# Tuning a minibinder against a Streptomyces TetR regulator

The target is a TetR/AcrR family transcriptional regulator from Streptomyces, possibly just one domain of the protein. Its binding site is mostly helical, a hydrophobic patch bordered by charged side chains, many of them acidic.

Target sequence: MLGVAGGARAGIGKGTVFRHFPTKEDLFAAIISEEIDGLVTVGRQQADQADADAALLQFMSAGVELYANNRALAEALRMVSDVRHPEIQAGQEQLIATAESLARRAQRDGSLRADLNGQDVMLLICGVYYTAAPLLAADPSAWRRYLRLTFDGMCATGTGPLPPALVHNSLLPTIR

The 75-residue starting minibinder: MSEEKKKKFLSYLAKFHKEIKGNPEYRKKIKEEFGDPELFERAMELMEKIIATEDPEDIEEFMQIMKKYPALVYQ

Predicted structure:
Amino acid sequence: MLGVAGGARAGIGKGTVFRHFPTKEDLFAAIISEEIDGLVTVGRQQADQADADAALLQFMSAGVELYANNRALAEALRMVSDVRHPEIQAGQEQLIATAESLARRAQRDGSLRADLNGQDVMLLICGVYYTAAPLLAADPSAWRRYLRLTFDGMCATGTGPLPPALVHNSLLPTIR
Amino acid sequence: MSEEKKKKFLSYLAKFHKEIKGNPEYRKKIKEEFGDPELFERAMELMEKIIATEDPEDIEEFMQIMKKYPALVYQ
């Protein structure tokens, strides 16, 4: 399948075709960047929400909903994770920073686990989407159940410390 | 969409349109990847209209169509 310019994969021999059409990647990156900007805006608007838990949950809900309603976008984001297109990377950094700000508010209120960071939030948004993805054809709102479970786990107290977080600049985890 | 991002989008769109117009095999590949011939032809029509007029409603419609580009990602 055509994706980002995986042409850096010289040992496979398939990347040459993708190098001929870099403008498609640029166009998709511009479209994806607009969707990311929209989510960043949603997160920044939650700064005015007095309830820090509600603010974080609304941001996460908008993030999962974005992926759930735009399957091609979600899959394109996964395809561009290795390409490091500047507009996508800048947007991902802004998303992580926005998620961090919302999480720190909820932590200051004592309602969110102290050992989470903005990257954890973004990874969990992706996790909720992919957990629910097989169900979405039958029930487009199925992800809401798993978001609630995830969010409740993020707010759980007395459950013991987490292993140390891995700090990473990518929106998606590094794949092995 | 900021004016700077709009200019970049329009530049990329014009280049993409030129590549498709100049390469029948690439056009056929993109049409097959779309999986919906009517959406593909509407997207092609919109690119020409956007290049000519920069009409915000046409840009929005094109963006919505491109977000439904399903065959590219999974197949």
């Amino acid at each position: 399948m055509l994706g980002v310019a995986g042409g850096a994969r010289a040992g496979i021999g398939k990347g040459t075709v993708f190098r001929h059409f870099p403008t498609k990647e640029d166009l998709f990156a511009a479209i994806i960047s607009e969707e990311i900007d929209g989510l960043v805006t949603v997160g920044r608007q939650q700064a005015d929400q007095a309830d820090a838990d509600a603010a974080l949950l609304q941001f996460m809900s908008a993030g999962v909903e974005l992926y759930a309603n735009n399957r091609a976008l979600a899959e394109a984001l996964r395809m561009v994770s290795d390409v490091r297109h500047p507009e996508i990377q800048a947007g991902q950094e802004q998303l992580i920073a926005t998620a961090e700000s919302l999480a720190r508010r909820a932590q200051r209120d004592g309602s969110l686990r102290a050992d989470l960071n903005g990257q954890d939030v973004m990874l969990l948004i992706c996790g909720v989407y992919y957990t629910a993805a097989p169900l979405l054809a039958a029930d487009p709102s199925a992800w809401r159940r798993y978001l609630r479970l995830t969010f409740d786990g993020m707010c759980a107290t007395g459950t013991g410390p987490l292993p140390p977080a891995l700090v990473h600049n990518s929106l998606l985890p590094t794949i092995r | 969409m900021s004016e700077e991002k709009k200019k970049k989008f329009l530049s990329y769109l014009a280049k993409f349109h030129k590549e498709i117009k100049g390469n029948p095999e690439y056009r056929k590949k993109i049409k097959e990847e779309f999986g919906d011939p009517e959406l593909f032809e509407r997207a092609m029509e919109l690119m020409e209209k956007i290049i000519a007029t920069e009409d915000p409603e046409d840009i929005e419609e094109f963006m919505q169509i491109m977000k439904k580009y399903p065959a590219l990602v999974y197949q």

Every structure and binding outcome here is a computed prediction, and none has been checked by experiment.

At the start, binder helices 1 and 4 cover target L27, F28 and I31, while helix 2 meets target F21 and K24. Each variant is built on, and compared with, the parent sequence, meaning the best design so far. Only an improvement replaces it.

## K5Q and L72E

Does the K5Q, L72E variant bind better or worse than the parent sequence? Far worse, according to the prediction.

In the parent, binder K5 hydrogen-bonds to target S33 and forms a salt bridge with D37, while binder L72 rests against target K24 and F28. The variant cannot be placed reliably on the target. Either losing the charge pair or putting a carboxylate beside an aromatic ring could be responsible. Both mutations are dropped.

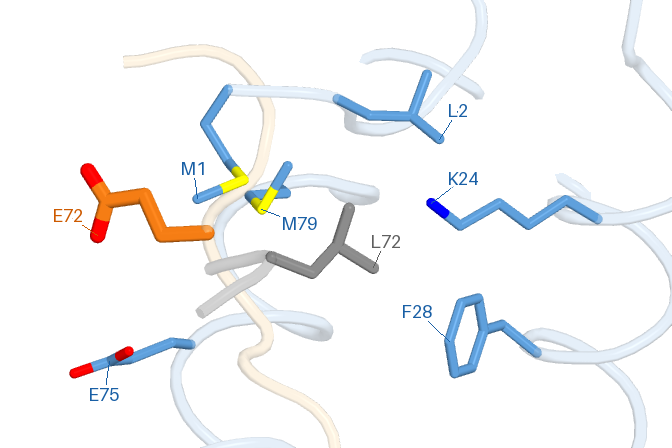
L72E laid onto the earlier pose near target K24 and F28, with the old side chain gray, the new one orange and target residues blue. Only one of the repeated predictions is pictured each time, with dashes for its possible hydrogen bonds; a bond that most other predictions lack is treated as absent in the text.

## P70I

Would P70I tighten or loosen the grip on the target? It is predicted to tighten it.

The proline, in binder helix 4, only grazes target E75. Isoleucine reaches target F28, I31 and A72, and the pose shifts, bringing binder K29 and Y74 into contact. A larger hydrophobic side chain probably suits this greasy patch, and removing proline may also steady the helix. P70I joins the parent sequence.

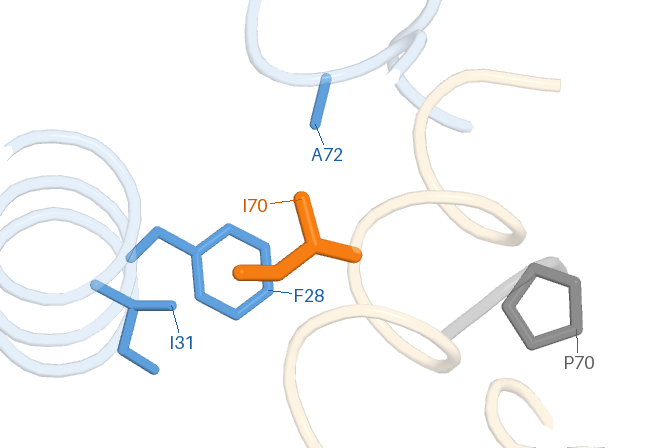
P70I with target F28, I31 and A72, the old binder laid onto the new pose.

## K8M and F16A

Say we introduce K8M and F16A: gain, loss or no real change? A predicted loss.

Binder M8 still touches target E87 but cannot form lysine's salt bridge. Binder F16 lies against target T23, K24 and L27, whereas alanine hardly reaches the surface. Either change could hurt, and this variant cannot separate them. Neither is kept.

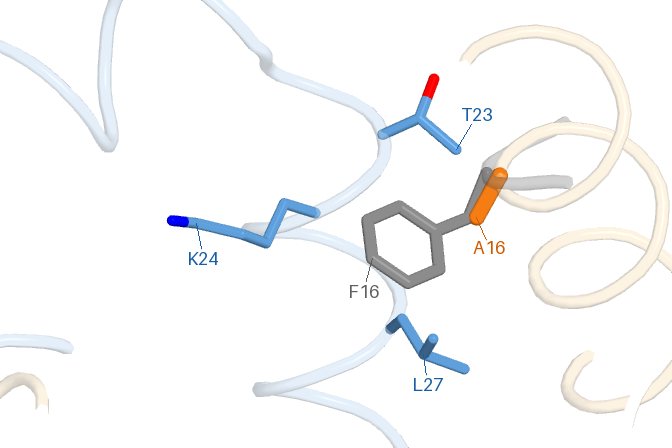
F16A beside target T23, K24 and L27.

## Y12H

Would Y12H compromise the binder's hold? Unlikely; the modelled hold stays about the same.

In binder helix 1, tyrosine contacts target D26, L27 and A30. Histidine keeps D26 and L27, gives up A30 and adds a hydrogen bond to target E87, which looks like an even trade. The parent sequence stays as it is.

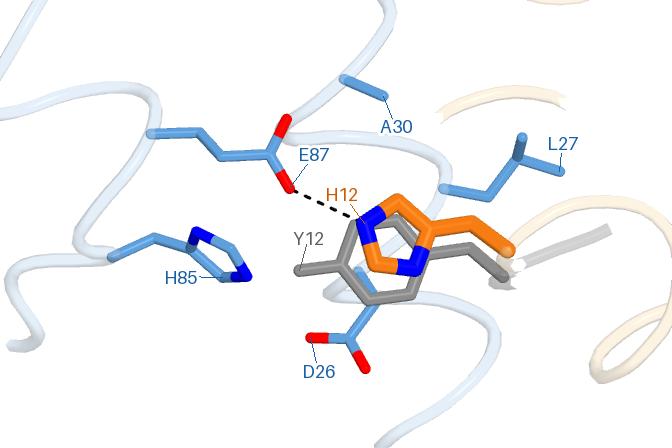
Y12H among target D26, L27, A30 and E87.

## E19W and F62W

Is binding better or worse with E19W and F62W? Worse; predicted binding drops.

Binder E19 hydrogen-bonds to target T23, while tryptophan leans on target H20 and F21 instead. Binder position 62 touches target L27 with either ring. The pose shifts, separating binder F9 from target L27 and binder Y26 from target F21. The added bulk may disturb the fit, though neither mutation can be singled out. Both are discarded.

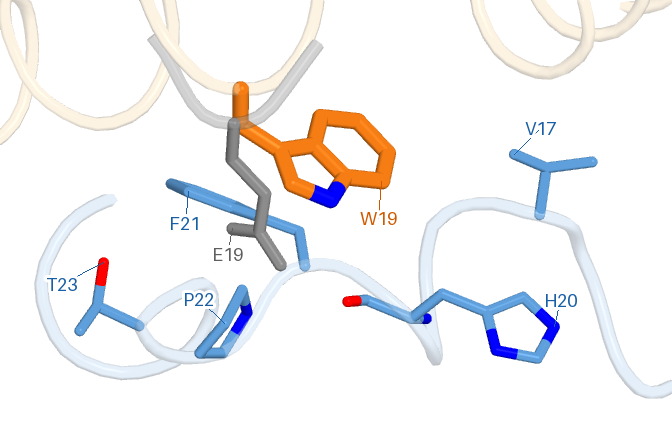
E19W near target H20, F21 and T23.

## M63P

Does M63P tighten or loosen the grip? Likely neither, by the prediction.

Methionine in binder helix 4 touches target I31 and E34, and proline retains only I31. Proline usually strains a helix, so the contacts do not fully explain this tolerance, but methionine seems to contribute little. The mutation is not carried forward.

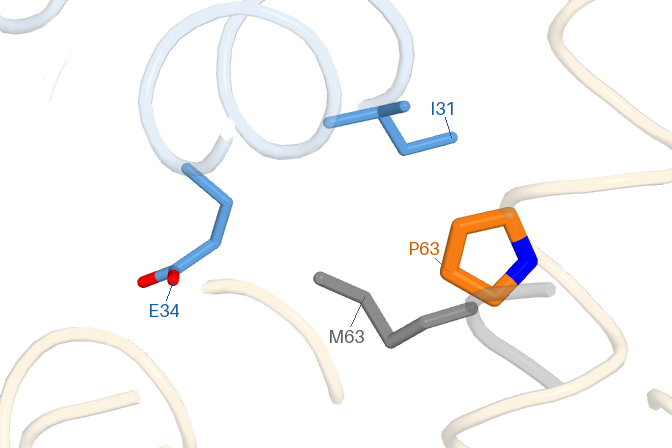
M63P opposite target I31 and E34.

## Y12W

Suppose we make Y12W: does binding gain, lose or hold level? The computed result is a loss.

Of tyrosine's partners, target D26, L27 and A30, tryptophan keeps only D26, and the pose shifts. Since the smaller histidine is tolerated, the double ring may be too large to settle against L27. The parent keeps its tyrosine.

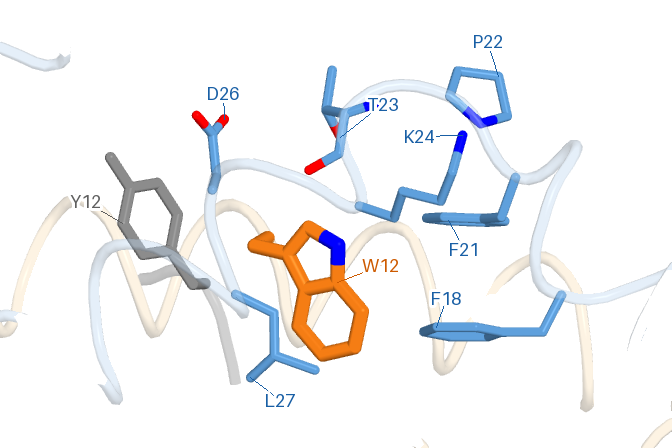
Y12W with target T23, K24, D26 and L27.

## Y12T

Is Y12T likely to weaken the hold? No, the hold is expected to stay much the same.

Threonine loses target A30 but still meets D26 and L27. Binder position 12 apparently needs no aromatic ring, and staying against L27 may matter more. The parent sequence is unchanged.

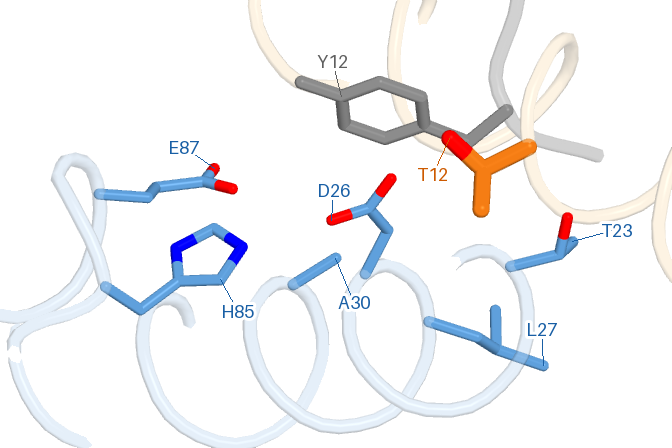
Y12T beside target D26, L27 and A30.

## Y26I

Does the Y26I variant bind better or worse? Neither; its predicted binding is about the same.

Both tyrosine and isoleucine, in binder helix 2, sit against F21 in a target loop. Ordinary hydrophobic contact seems sufficient here, without the ring or its hydroxyl. Y26I is not adopted.

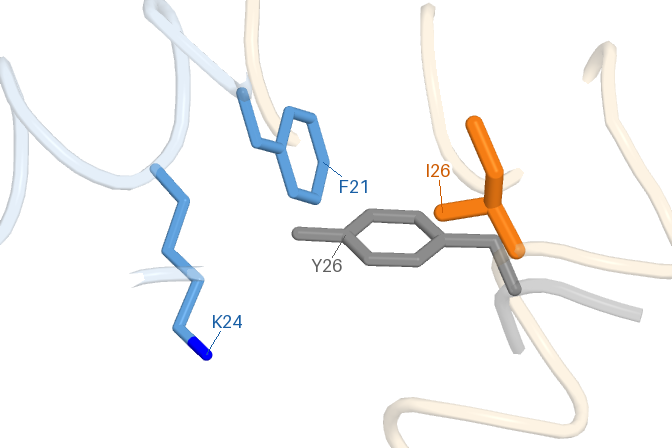
Y26I near target F21 and K24.

## Y12H and M63K

Would Y12H together with M63K tighten or loosen the grip? The modelled grip tightens.

Binder H12 keeps target D26 and L27 but loses A30. Binder K63 exchanges methionine's contacts with target I31 and E34 for a salt bridge to E34, while binder F9 and K67 pick up I31. Because Y12H alone changes little, the new charge pair is the likelier cause, although the mutations may cooperate. Both enter the parent sequence.

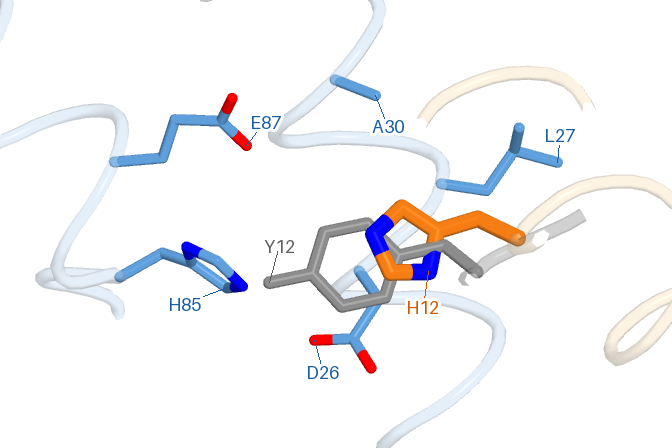
Y12H with target D26, L27, A30 and E87.

## I70V

Say we engineer in I70V: gain, loss or no real change? A large predicted loss.

Binder I70 now spans target F28, I31, I32 and A72. Valine, just one carbon smaller, reaches only F28, and binder M66 and Y69 lose their contact with that same ring. Isoleucine's reach seems to help seat this whole stretch of helix 4, and it stays.

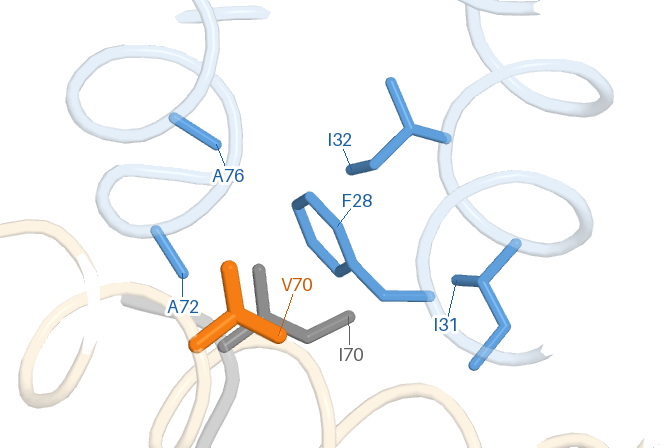
I70V facing target F28, I31, I32 and A72.

## K5E

Would K5E compromise the hold? Yes, and the predicted damage is severe.

Binder K5 hydrogen-bonds to target S33 and forms salt bridges with target D37 and E87. Glutamate instead puts a negative charge near D37, and the pose shifts. Attraction turning into repulsion is the natural reading, and a need for positive charge would also fit the earlier variant containing K5Q. Lysine is retained.

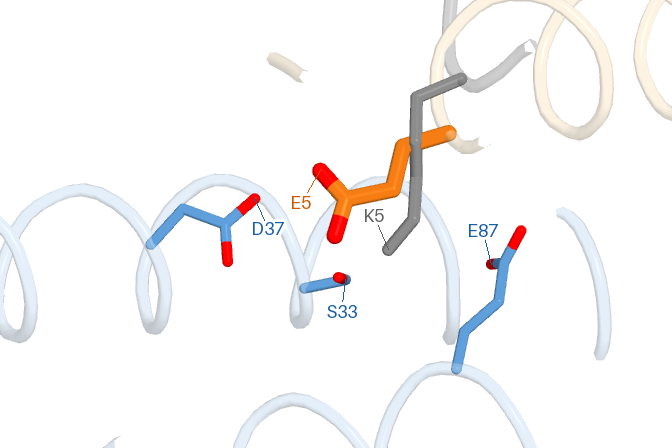
K5E near target S33, D37 and E87.

## M66F

Is the M66F variant a better or worse binder than the parent sequence? Far worse; computed binding drops sharply.

Binder M66 lies on target F28 and I31. Phenylalanine touches both and adds L27, but the pose shifts, parting binder Y69 from target F28 and binder I70 from target I31. A rigid ring probably displaces its neighbours where flexible methionine adapts to them. M66 remains.

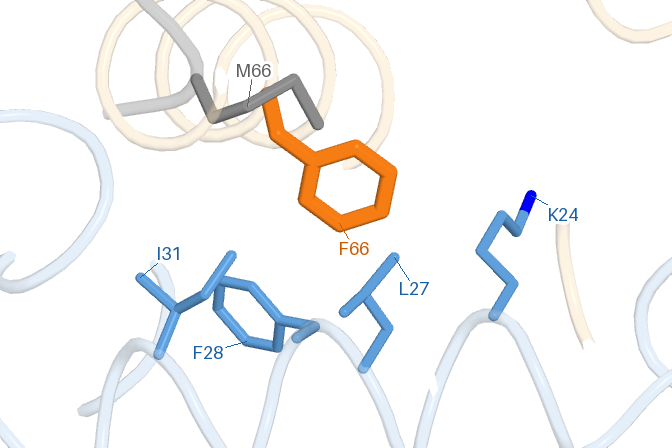
M66F against target L27, F28 and I31.

## A71I

Will A71I tighten or loosen the grip? It is expected to loosen it.

Either side chain touches target R71 and A72, so isoleucine finds no new partner. Meanwhile binder I70 loses target I31, binder Y74 loses target F28, and binder Q75 loses its hydrogen bond to target R71. The branched side chain may crowd this end of the helix. The parent keeps alanine.

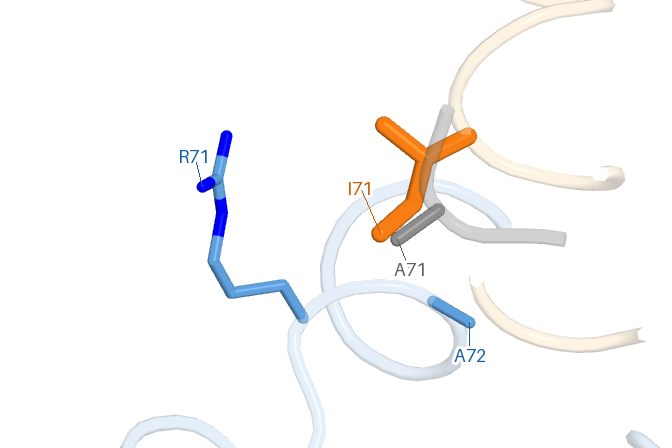
Binder A71I beside target R71 and A72.

## K67Y

If we put in K67Y, is that a gain, a loss or no real change? A predicted gain.

Binder K67 touches target I31 and forms a salt bridge with E35. Tyrosine keeps both partners, now hydrogen-bonding to E35, and extends across target N70, A72 and L73. Binder K63 takes over the salt bridge to E35, so the ring plausibly adds coverage without leaving that acid unpaired. K67Y is carried forward.

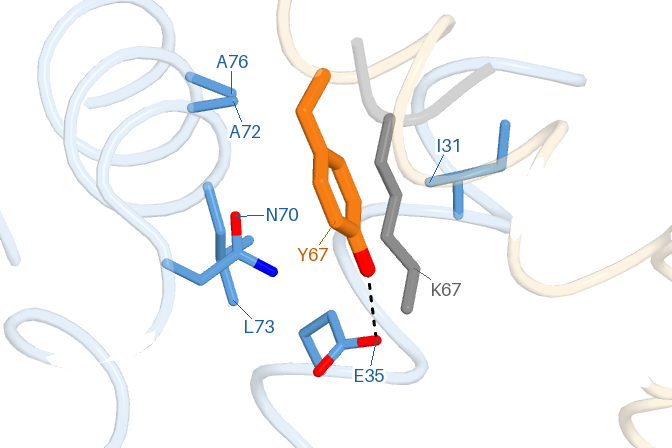
K67Y among target I31, E35, N70, A72 and L73.

## F16M

Might F16M undermine the hold? Probably not; the computed hold is about the same.

Methionine meets target K24 and L27 just as phenylalanine does. A long hydrophobic side chain appears to be enough at binder position 16, where alanine falls short of these contacts. The parent sequence keeps F16.

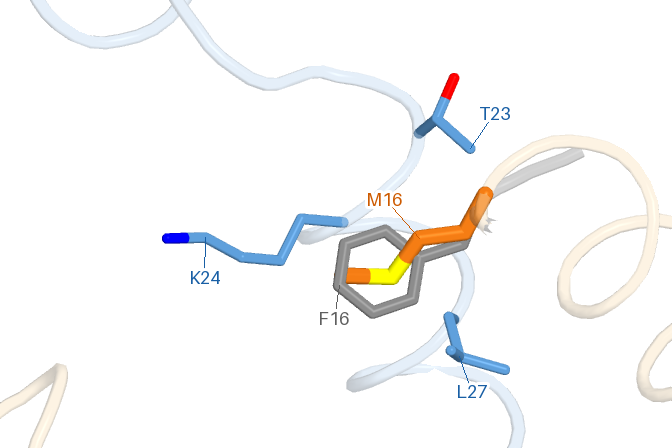
F16M with target T23, K24 and L27.

## F9M

Does the F9M variant bind the target better or worse than the parent sequence? Neither; it is predicted to bind about as well.

Binder F9 contacts target L27 and I31, while methionine contacts L27 and A30. Swapping one hydrophobic neighbour for another seems to cost little while L27 stays covered. The mutation is left out.

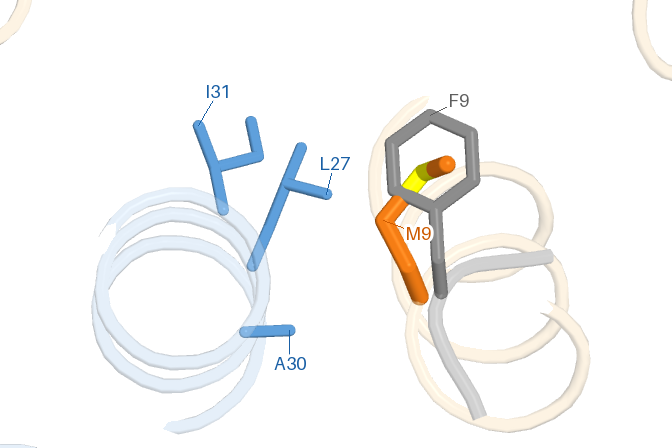
F9M next to target L27, A30 and I31.

## I70M

Would I70M make the grip tighter or looser? Looser, as modelled.

In the current parent, binder I70 touches target F28, I32 and A76. Methionine keeps these and adds I31, although binder Y67 loses target N70. The contacts do not clearly explain the drop; isoleucine's stiffer, branched shape may simply fit better. I70 is retained.

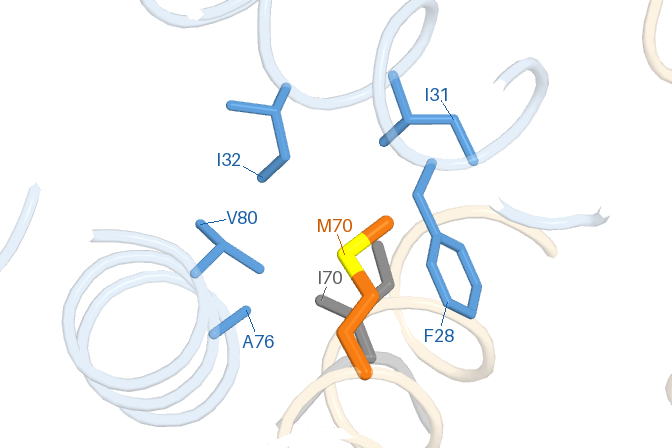
I70M among target F28, I31, I32 and A76.

## The resulting design and what this target wants

The best design overall carries Y12H, M63K, K67Y and P70I. It is predicted to bind far better than the starting design, with a confidently modelled interface.

Final sequence: MSEEKKKKFLSHLAKFHKEIKGNPEYRKKIKEEFGDPELFERAMELMEKIIATEDPEDIEEFKQIMYKYIALVYQ

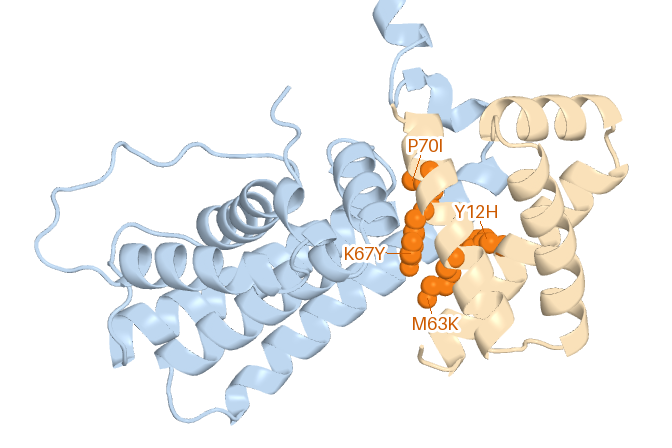
The final complex, with the target pale blue, the binder pale orange and side chains that differ from the start as orange spheres.

The predictions favor a closely fitted helix 4 over target F28, I31 and I32. Binder position 70 does best with isoleucine, ahead of proline, valine and methionine. Around it, they favor flexible methionine at 66, small alanine at 71 and tyrosine at 67, which combines broad contact with a hydrogen bond.

Along the acidic border, the predictions favor lysine at binder position 5, facing target D37, and probably at 63, facing target E34 and E35. The binder residues around target L27 and F21 are more forgiving: methionine serves at 9 or 16, isoleucine at 26, and tyrosine, histidine or threonine at 12.

The changes to avoid, by these predictions, are a negative charge at binder position 5, a shorter side chain at 70, and extra bulk at 12, 66 or 71, where larger residues cost their neighbours contacts with the target.